Client: The target is an Rrf2 family transcriptional regulator from an unclassified Polaromonas.

Target sequence: MMQIATQGRLAVIAMLDLALRTDQKPIALATIGVRQKISLTYLESLFARLRRRGLVRSTRGPGGGYGLACSAADITVADIVYAVDESEPPCTRAAAQPSSPDSPAGQRIASDWCADLEREMAQFLASVSLHDLVLQQGRRGPAP

Starting antibody Fv: VH: QITLKESGPTLVKPTQTLTLTCTVSGFDLLIYHVHWIRQPPGKALEWLGVISLGGLKHYNAAFMSRLTITKDNSKNQVVLTMNNMDPVDTATYYCARSKLGYTESQYWGQGTLVTVSS VL: DIQMTQSPSSLSASVGDRVTITCKASQDIDDDLAWYQQKPGKAPKLLIYDASTRATGVPDRFSGSGYGTDFTFTISSLQPEDIATYFCQQADTIYLTFGQGTKLEIK

This is the structural model for those sequences.
């Protein structure tokens, strides 16, 4: 119900792959596809949407590919997920029936709680930067 | 009901800094991008910049040296700051919200005319 | 930077006429193109997005077509209330750019 669609999750994986590169050179989508086991066609679809949102930039020609359009610290997981998931959130739609004088109070209260939950999810996703994920990757060594 | 409303000074002197506030209602700034767009009298629309749902900012290269966009999600406000105003910056300033997953602006504020003159 | 070239710059037509406006992008933008109507003193109103999809509440007489770099906006039967300026906008990047506009007048 309140979950990240597959395309959002895969977009985050691909963006993290870009962010882990330290040399700042463009990376071919085929290279990401081999590393992350994601089809090239699917990556092309995701990256068209990510580029449209200004999260990545493309370089044409030999040695071309994609890189981040801005610092990983400035890109949030929310930016990535909402760039590739074009569905309206179910609880924040303006198309919810306007209350009438006779609307059941339980329906209005449930609608408010649902909207609050969508807001909390959006806040969490916005609180995690791509750079935070890079740092989490570095912390996966031998532990406690 | 989704609304956006621009507020701020309508007259600014050359070299001064313009600050405009877009107050939004009916949607969550944590979910939607907000654009600033201006229109000089009798001229085409000019895109100034955008602040994303996550706070990422993109600016038109022609203005980026003097333009800042910020937001306060809890106050439902997006703020445009433009330094070193010049008479050529006289325009109607709009804030606008796109459709989710799109860059087209479906909802626009009424606009505010800012005149830059001595 | 994607430049949008719109033509004609102005157009005069009679009620009931079919009106056609074109917009050309400086590079391939797939179908990521929008059309707006702006009446004097008002904010722009989105009419068409994705080159051919009408926004909610937009009358059937407004339509769009195109893919790649060449786009067409059509009013099938001009009404008096359609006096306005019409703009195209590329939606292929977050760096929005607009056409110069077409001022539509009724004879």

Consultant: All structures and binding effects here are model predictions, so experiments might show something different.

Client: I number each chain sequentially, with H: for heavy, L: for light and no prefix for the target. In round one, is binding gained or reduced with H:Leu100 to Lys?

Consultant: Gained, the predictions say, so this becomes the running best. In CDR-H3, leucine rests against Glu88 and Pro89, whereas lysine only brushes Arg53, Tyr82, Asp85 and Ser87. A positive charge may suit this acidic stretch, though such light contacts leave the reason uncertain.

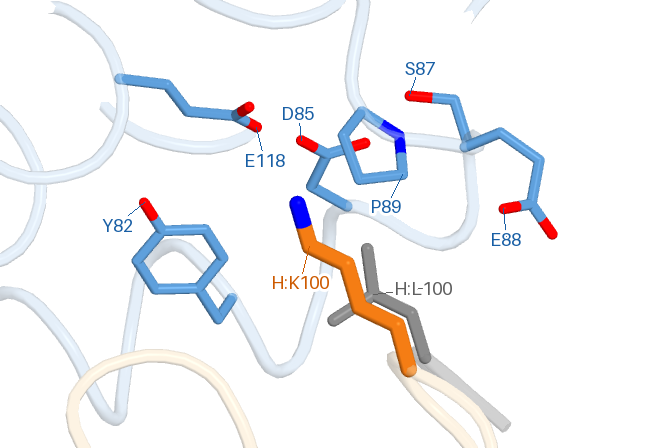
H:Leu100 (gray) to Lys (orange), with target residues in blue, including Tyr82, Asp85, Glu88 and Pro89. In every panel, a dashed line is a polar contact in that particular model; the text follows the consensus of the predictions, so the two can differ.

Client: True or false: the H:Tyr102 to Lys variant binds less tightly than the running best.

Consultant: False; predicted binding is roughly equal, and the substitution is not kept. Either residue at this CDR-H3 position just grazes Arg53 and Glu86. Elsewhere, H:His58 loses its hydrogen bond to the Gly54 backbone, at no apparent cost.

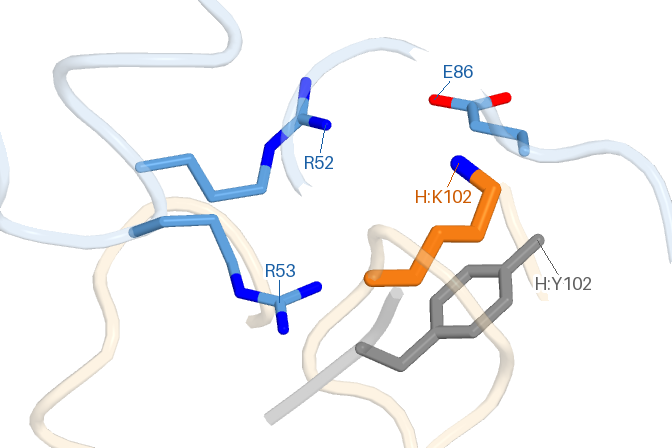
H:Tyr102 to Lys, with target Arg52, Arg53 and Glu86.

Client: Tell me whether combining H:Leu53 to Val with H:Lys100 to Leu gains or loses affinity.

Consultant: Neither; computed affinity is about the same, so the running best stands. In CDR-H2, valine keeps leucine's contact with Ala78 but trades Tyr82 for Asp79. The restored H:Leu100 sits against Tyr82 and Asp85, which lysine only skims, and H:Tyr102 settles against Glu86. The substitutions could be offsetting each other.

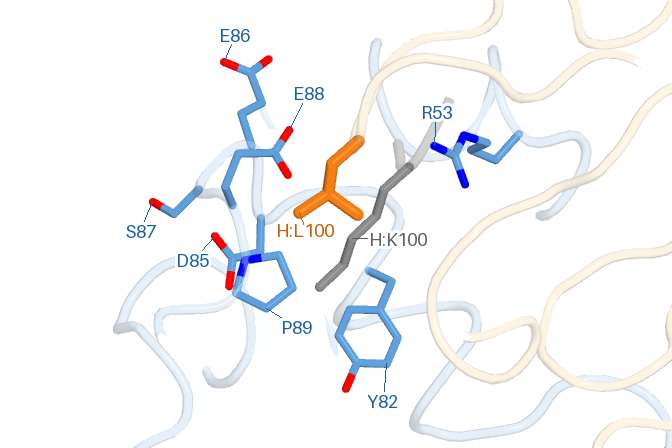
H:Lys100 to Leu, with target residues including Tyr82, Asp85 and Glu86.

Client: Summarise the binding consequence of H:Ser52 to Asp together with H:Gly54 to Leu.

Consultant: Greatly reduced binding is predicted. In the running best, both CDR-H2 residues hydrogen-bond to Asp79, serine through its side chain and glycine through its backbone. The variant cannot be placed reliably on the target, so its contacts are unknown. Aspartate may repel Asp79 and leucine may crowd the loop, but neither can be singled out.

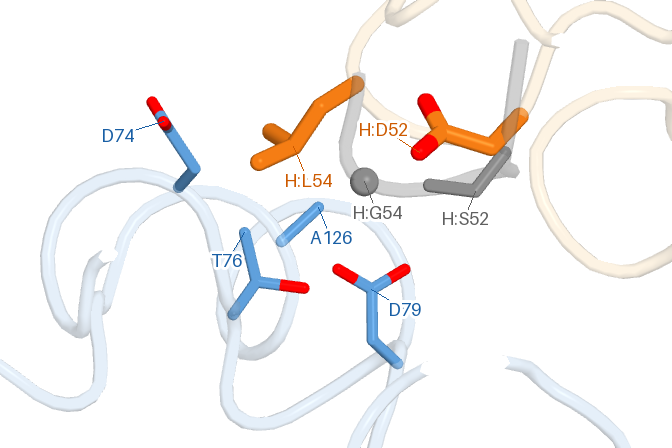
H:Ser52 to Asp and H:Gly54 to Leu, with target Asp74, Thr76, Asp79 and Ala126.

Client: Should I expect H:Tyr102 to Asp plus L:Ile94 to Asp to leave binding intact, or change it?

Consultant: Expect a large change for the worse, again without a trustworthy bound structure. Beforehand, L:Ile94 in CDR-L3 lies against Arg53 and Gly54 and shares a backbone hydrogen bond with Arg52, while H:Tyr102 lightly touches Arg53 and Glu86. Burying a charge in place of isoleucine could be costly, as could putting an acid near Glu86.

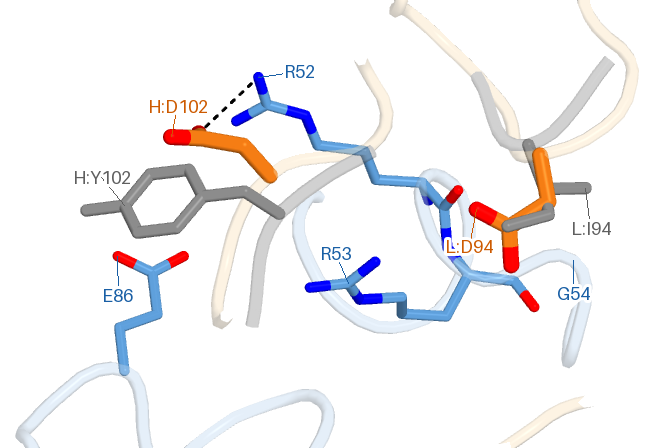
H:Tyr102 to Asp and L:Ile94 to Asp, with target Arg52, Arg53, Gly54 and Glu86.

Client: Is binding gained or reduced with L:Ile94 to Tyr?

Consultant: Neither; modelled binding is essentially unchanged, and isoleucine stays. Tyrosine preserves both the backbone bond to Arg52 and the packing against Arg53 and Gly54, suggesting that another bulky, largely nonpolar side chain can do the same job.

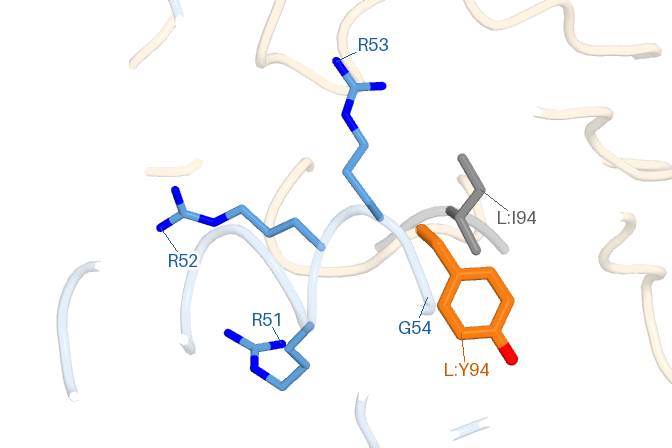
L:Ile94 to Tyr, with target Arg51, Arg52, Arg53 and Gly54.

Client: True or false: the H:Thr103 to Asn variant binds less tightly than the running best.

Consultant: False; it is predicted to bind more tightly and is carried forward. Threonine in CDR-H3 hardly reaches Arg52, while asparagine's longer amide side chain hydrogen-bonds to that residue's backbone. The H:Gly101 backbone also bonds to Arg52, and H:Tyr102 gains packing and a hydrogen bond with Glu86, although H:His58 loses its bond to Gly54. Asparagine plausibly helps seat the whole loop.

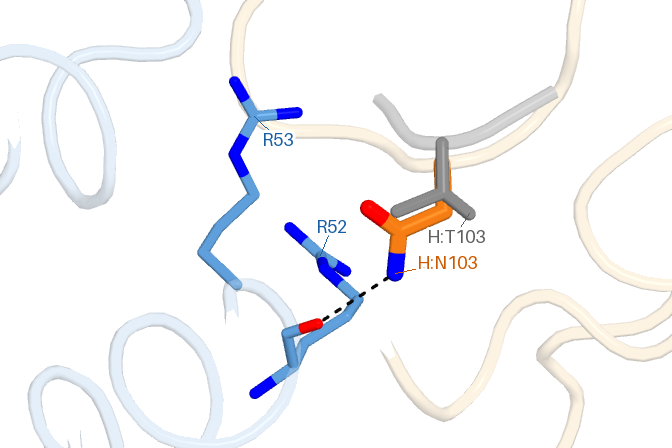
H:Thr103 to Asn, with target Arg52 and Arg53.

Client: Summarise what H:Ser52 to Lys does to binding.

Consultant: Much weaker predicted binding, so serine stays. Its hydrogen bond to Asp79 gives way to one from lysine to the Arg53 backbone. H:Leu53 gains a backbone bond to Asp79 and H:Lys100 meets Asp85, but H:Leu53 leaves Ala78, and both H:His58 and L:Ile94 lose their packing against Gly54. The long side chain seems to disturb a site suited to a small one.

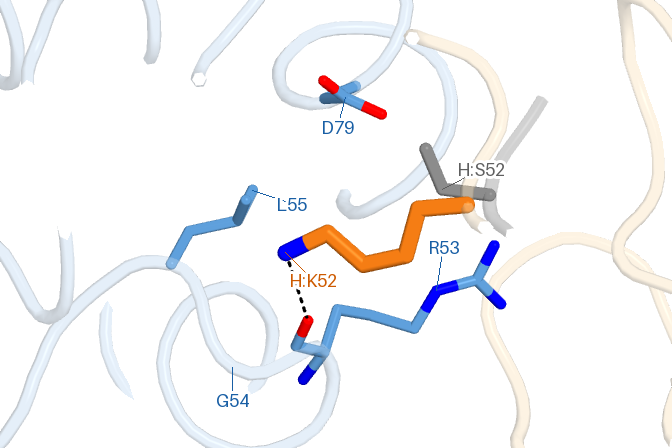
H:Ser52 to Lys, with target Arg53, Gly54, Leu55 and Asp79.

Client: Should I expect H:Leu53 to Pro with H:Tyr102 to Lys to leave binding intact, or change it?

Consultant: Expect a change for the better; both join the running best. Proline keeps the contact with Tyr82 and gives up Ala78. Lysine retains the backbone bond to Arg53 and the packing against Glu86, but not tyrosine's hydrogen bond to Glu86. Elsewhere, H:Lys100 meets Glu86 and H:Asn103 bonds to Arg53, while H:Gly101 loses its bond to Arg52 and L:Ile94 its contact with Gly54.

Proline may stiffen CDR-H2, and lysine may suit its acidic neighbour. Lysine alone is neutral in round two, but that background differs, so the credit belongs to the pair.

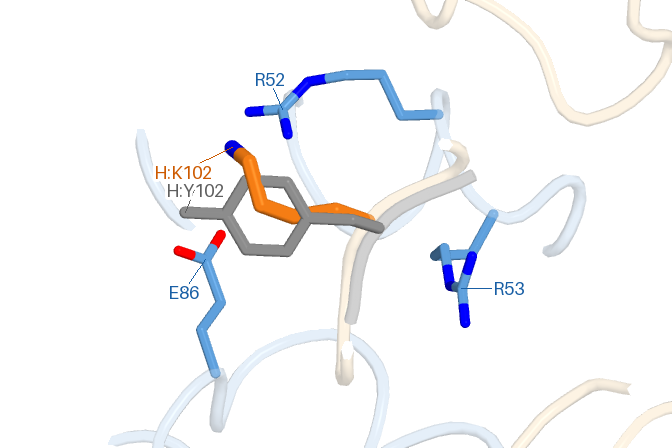
H:Tyr102 to Lys, with target Arg52, Arg53 and Glu86.

Client: Is binding gained or reduced with H:Gly54 to Lys?

Consultant: Sharply reduced in the predictions, so glycine stays. Lysine leans on Thr76, but the backbone bond to Asp79 disappears. H:Pro53 also comes away from Tyr82, and framework residue H:Asn73 loses its backbone bond to Arg119. Glycine probably permits a turn or close approach that larger residues hinder, which also fits round four.

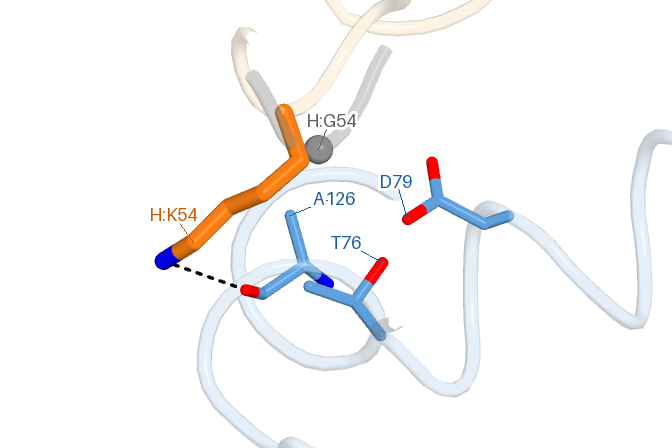
H:Gly54 to Lys, with target Thr76, Asp79 and Ala126.

Client: True or false: the H:Pro53 to Asn variant binds less tightly than the running best.

Consultant: True, it is modelled to bind less tightly, and proline remains. Asparagine keeps the Tyr82 contact and adds a hydrogen bond to the Ala78 backbone, so the contacts do not explain the decline. Losing proline's rigidity is one possibility.

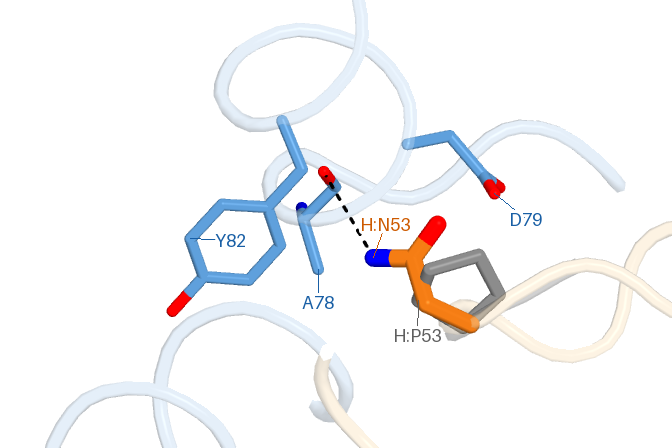
H:Pro53 to Asn, with target Ala78, Asp79 and Tyr82.

Client: Tell me whether H:His33 to Arg with L:Asp92 to Tyr gains or loses affinity.

Consultant: It loses predicted affinity and is set aside. In CDR-H1, histidine hydrogen-bonds to Arg53 and lies against it; arginine keeps only the packing and brings like charges together. In CDR-L3, tyrosine retains the backbone bond to Arg51 but replaces aspartate's salt bridge with simple contact. Either substitution could worsen the match to this basic patch.

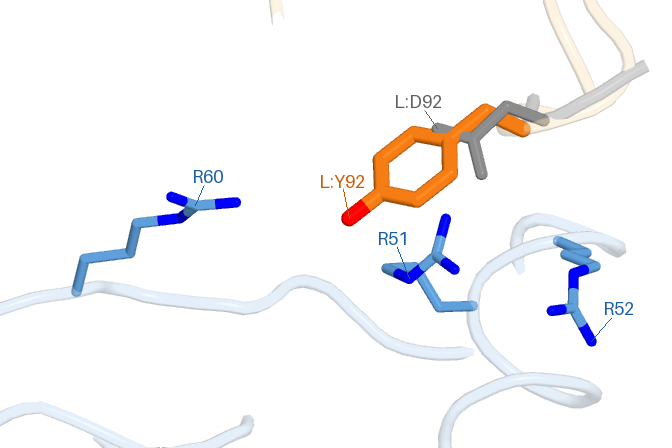
L:Asp92 to Tyr, with target Arg51, Arg52 and Arg60.

Client: Summarise the binding consequence of H:Lys99 to Gln.

Consultant: Practically unaltered binding, as computed, so the running best stands. Both side chains at this CDR-H3 position make only marginal contact with Arg53, which may be why removing the charge matters little.

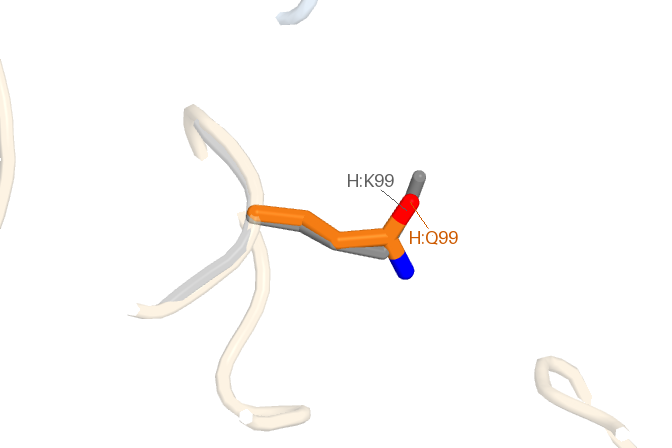
H:Lys99 to Gln, with no target residue near enough to draw.

Client: Should I expect H:Pro53 to Ile plus H:His58 to Leu to leave binding intact, or change it?

Consultant: Expect a change for the worse; neither is kept. Isoleucine touches Ala78 and Asp79 as well as Tyr82, but H:Ile31 loses its own contact with Tyr82. Further along CDR-H2, leucine gives up histidine's packing against Gly54 and only grazes Arg53. Either substitution could be responsible.

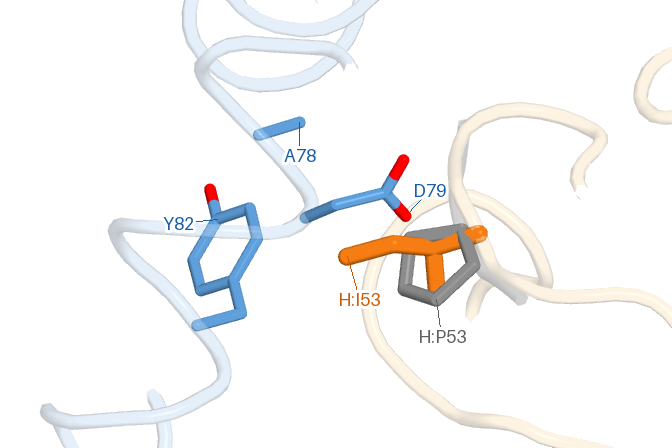
H:Pro53 to Ile, with target Ala78, Asp79 and Tyr82.

Client: Is binding gained or reduced with H:Lys99 to Tyr?

Consultant: Neither; predicted binding is about the same, and lysine stays. Where lysine scarcely meets Arg53, tyrosine forms a hydrogen bond to it. That bond comes from the backbone, however, and the ring appears to add little.

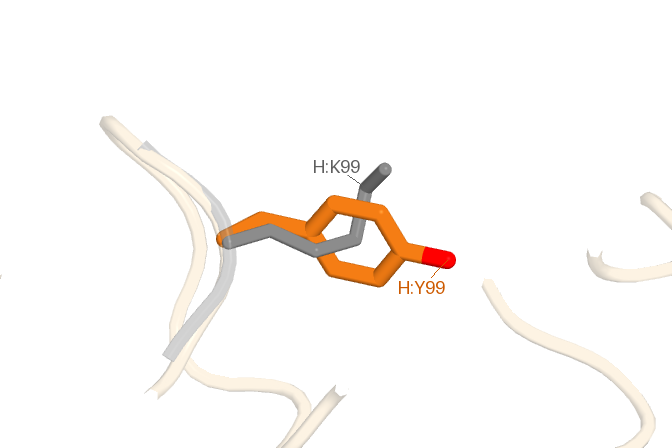
H:Lys99 to Tyr, with no target residue close enough to show.

Client: Which design is best overall?

Consultant: The one from round nine, with far better predicted binding than the start. It carries H:Leu53 to Pro, H:Leu100 to Lys, H:Tyr102 to Lys and H:Thr103 to Asn, and its interface is modelled with confidence.

Its sequence: VH: QITLKESGPTLVKPTQTLTLTCTVSGFDLLIYHVHWIRQPPGKALEWLGVISPGGLKHYNAAFMSRLTITKDNSKNQVVLTMNNMDPVDTATYYCARSKKGKNESQYWGQGTLVTVSS VL: DIQMTQSPSSLSASVGDRVTITCKASQDIDDDLAWYQQKPGKAPKLLIYDASTRATGVPDRFSGSGYGTDFTFTISSLQPEDIATYFCQQADTIYLTFGQGTKLEIK

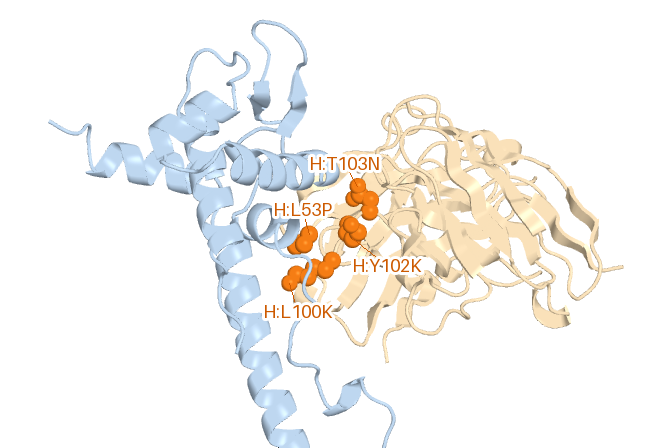
The whole final complex, with the target pale blue, the binder pale orange and side chains that differ from the start as orange spheres.

Client: What does this target want from a binder?

Consultant: The predictions favor matching its charged patches separately. On the basic patch, L:Asp92 and L:Asp32 form salt bridges with Arg51 and Arg52 respectively, while H:His33, H:Ser98 and H:Asn103 hydrogen-bond to Arg53. The H:Asn103 amide also reaches the Arg52 backbone. On the acidic loop, they favor H:Lys100, which in the best design forms a salt bridge with Asp85 and bonds to the Ser87 backbone.

Around Asp79 and Tyr82, they favor a compact CDR-H2: small, polar H:Ser52, bare H:Gly54 and rigid H:Pro53, which arrives alongside H:Lys102. Further support comes from H:Asp28 pairing with Arg119 and from nonpolar packing by H:Leu30, H:Ile31 and H:Leu56, though no round varies these. H:Lys99 tolerates glutamine or tyrosine, and L:Ile94 tolerates tyrosine.

The predictions argue most clearly against long side chains in place of H:Ser52 or H:Gly54. On the weaker evidence of paired substitutions, they also discourage placing arginine against Arg53, removing the salt bridge to Arg51, or putting acids at H:102 and L:94.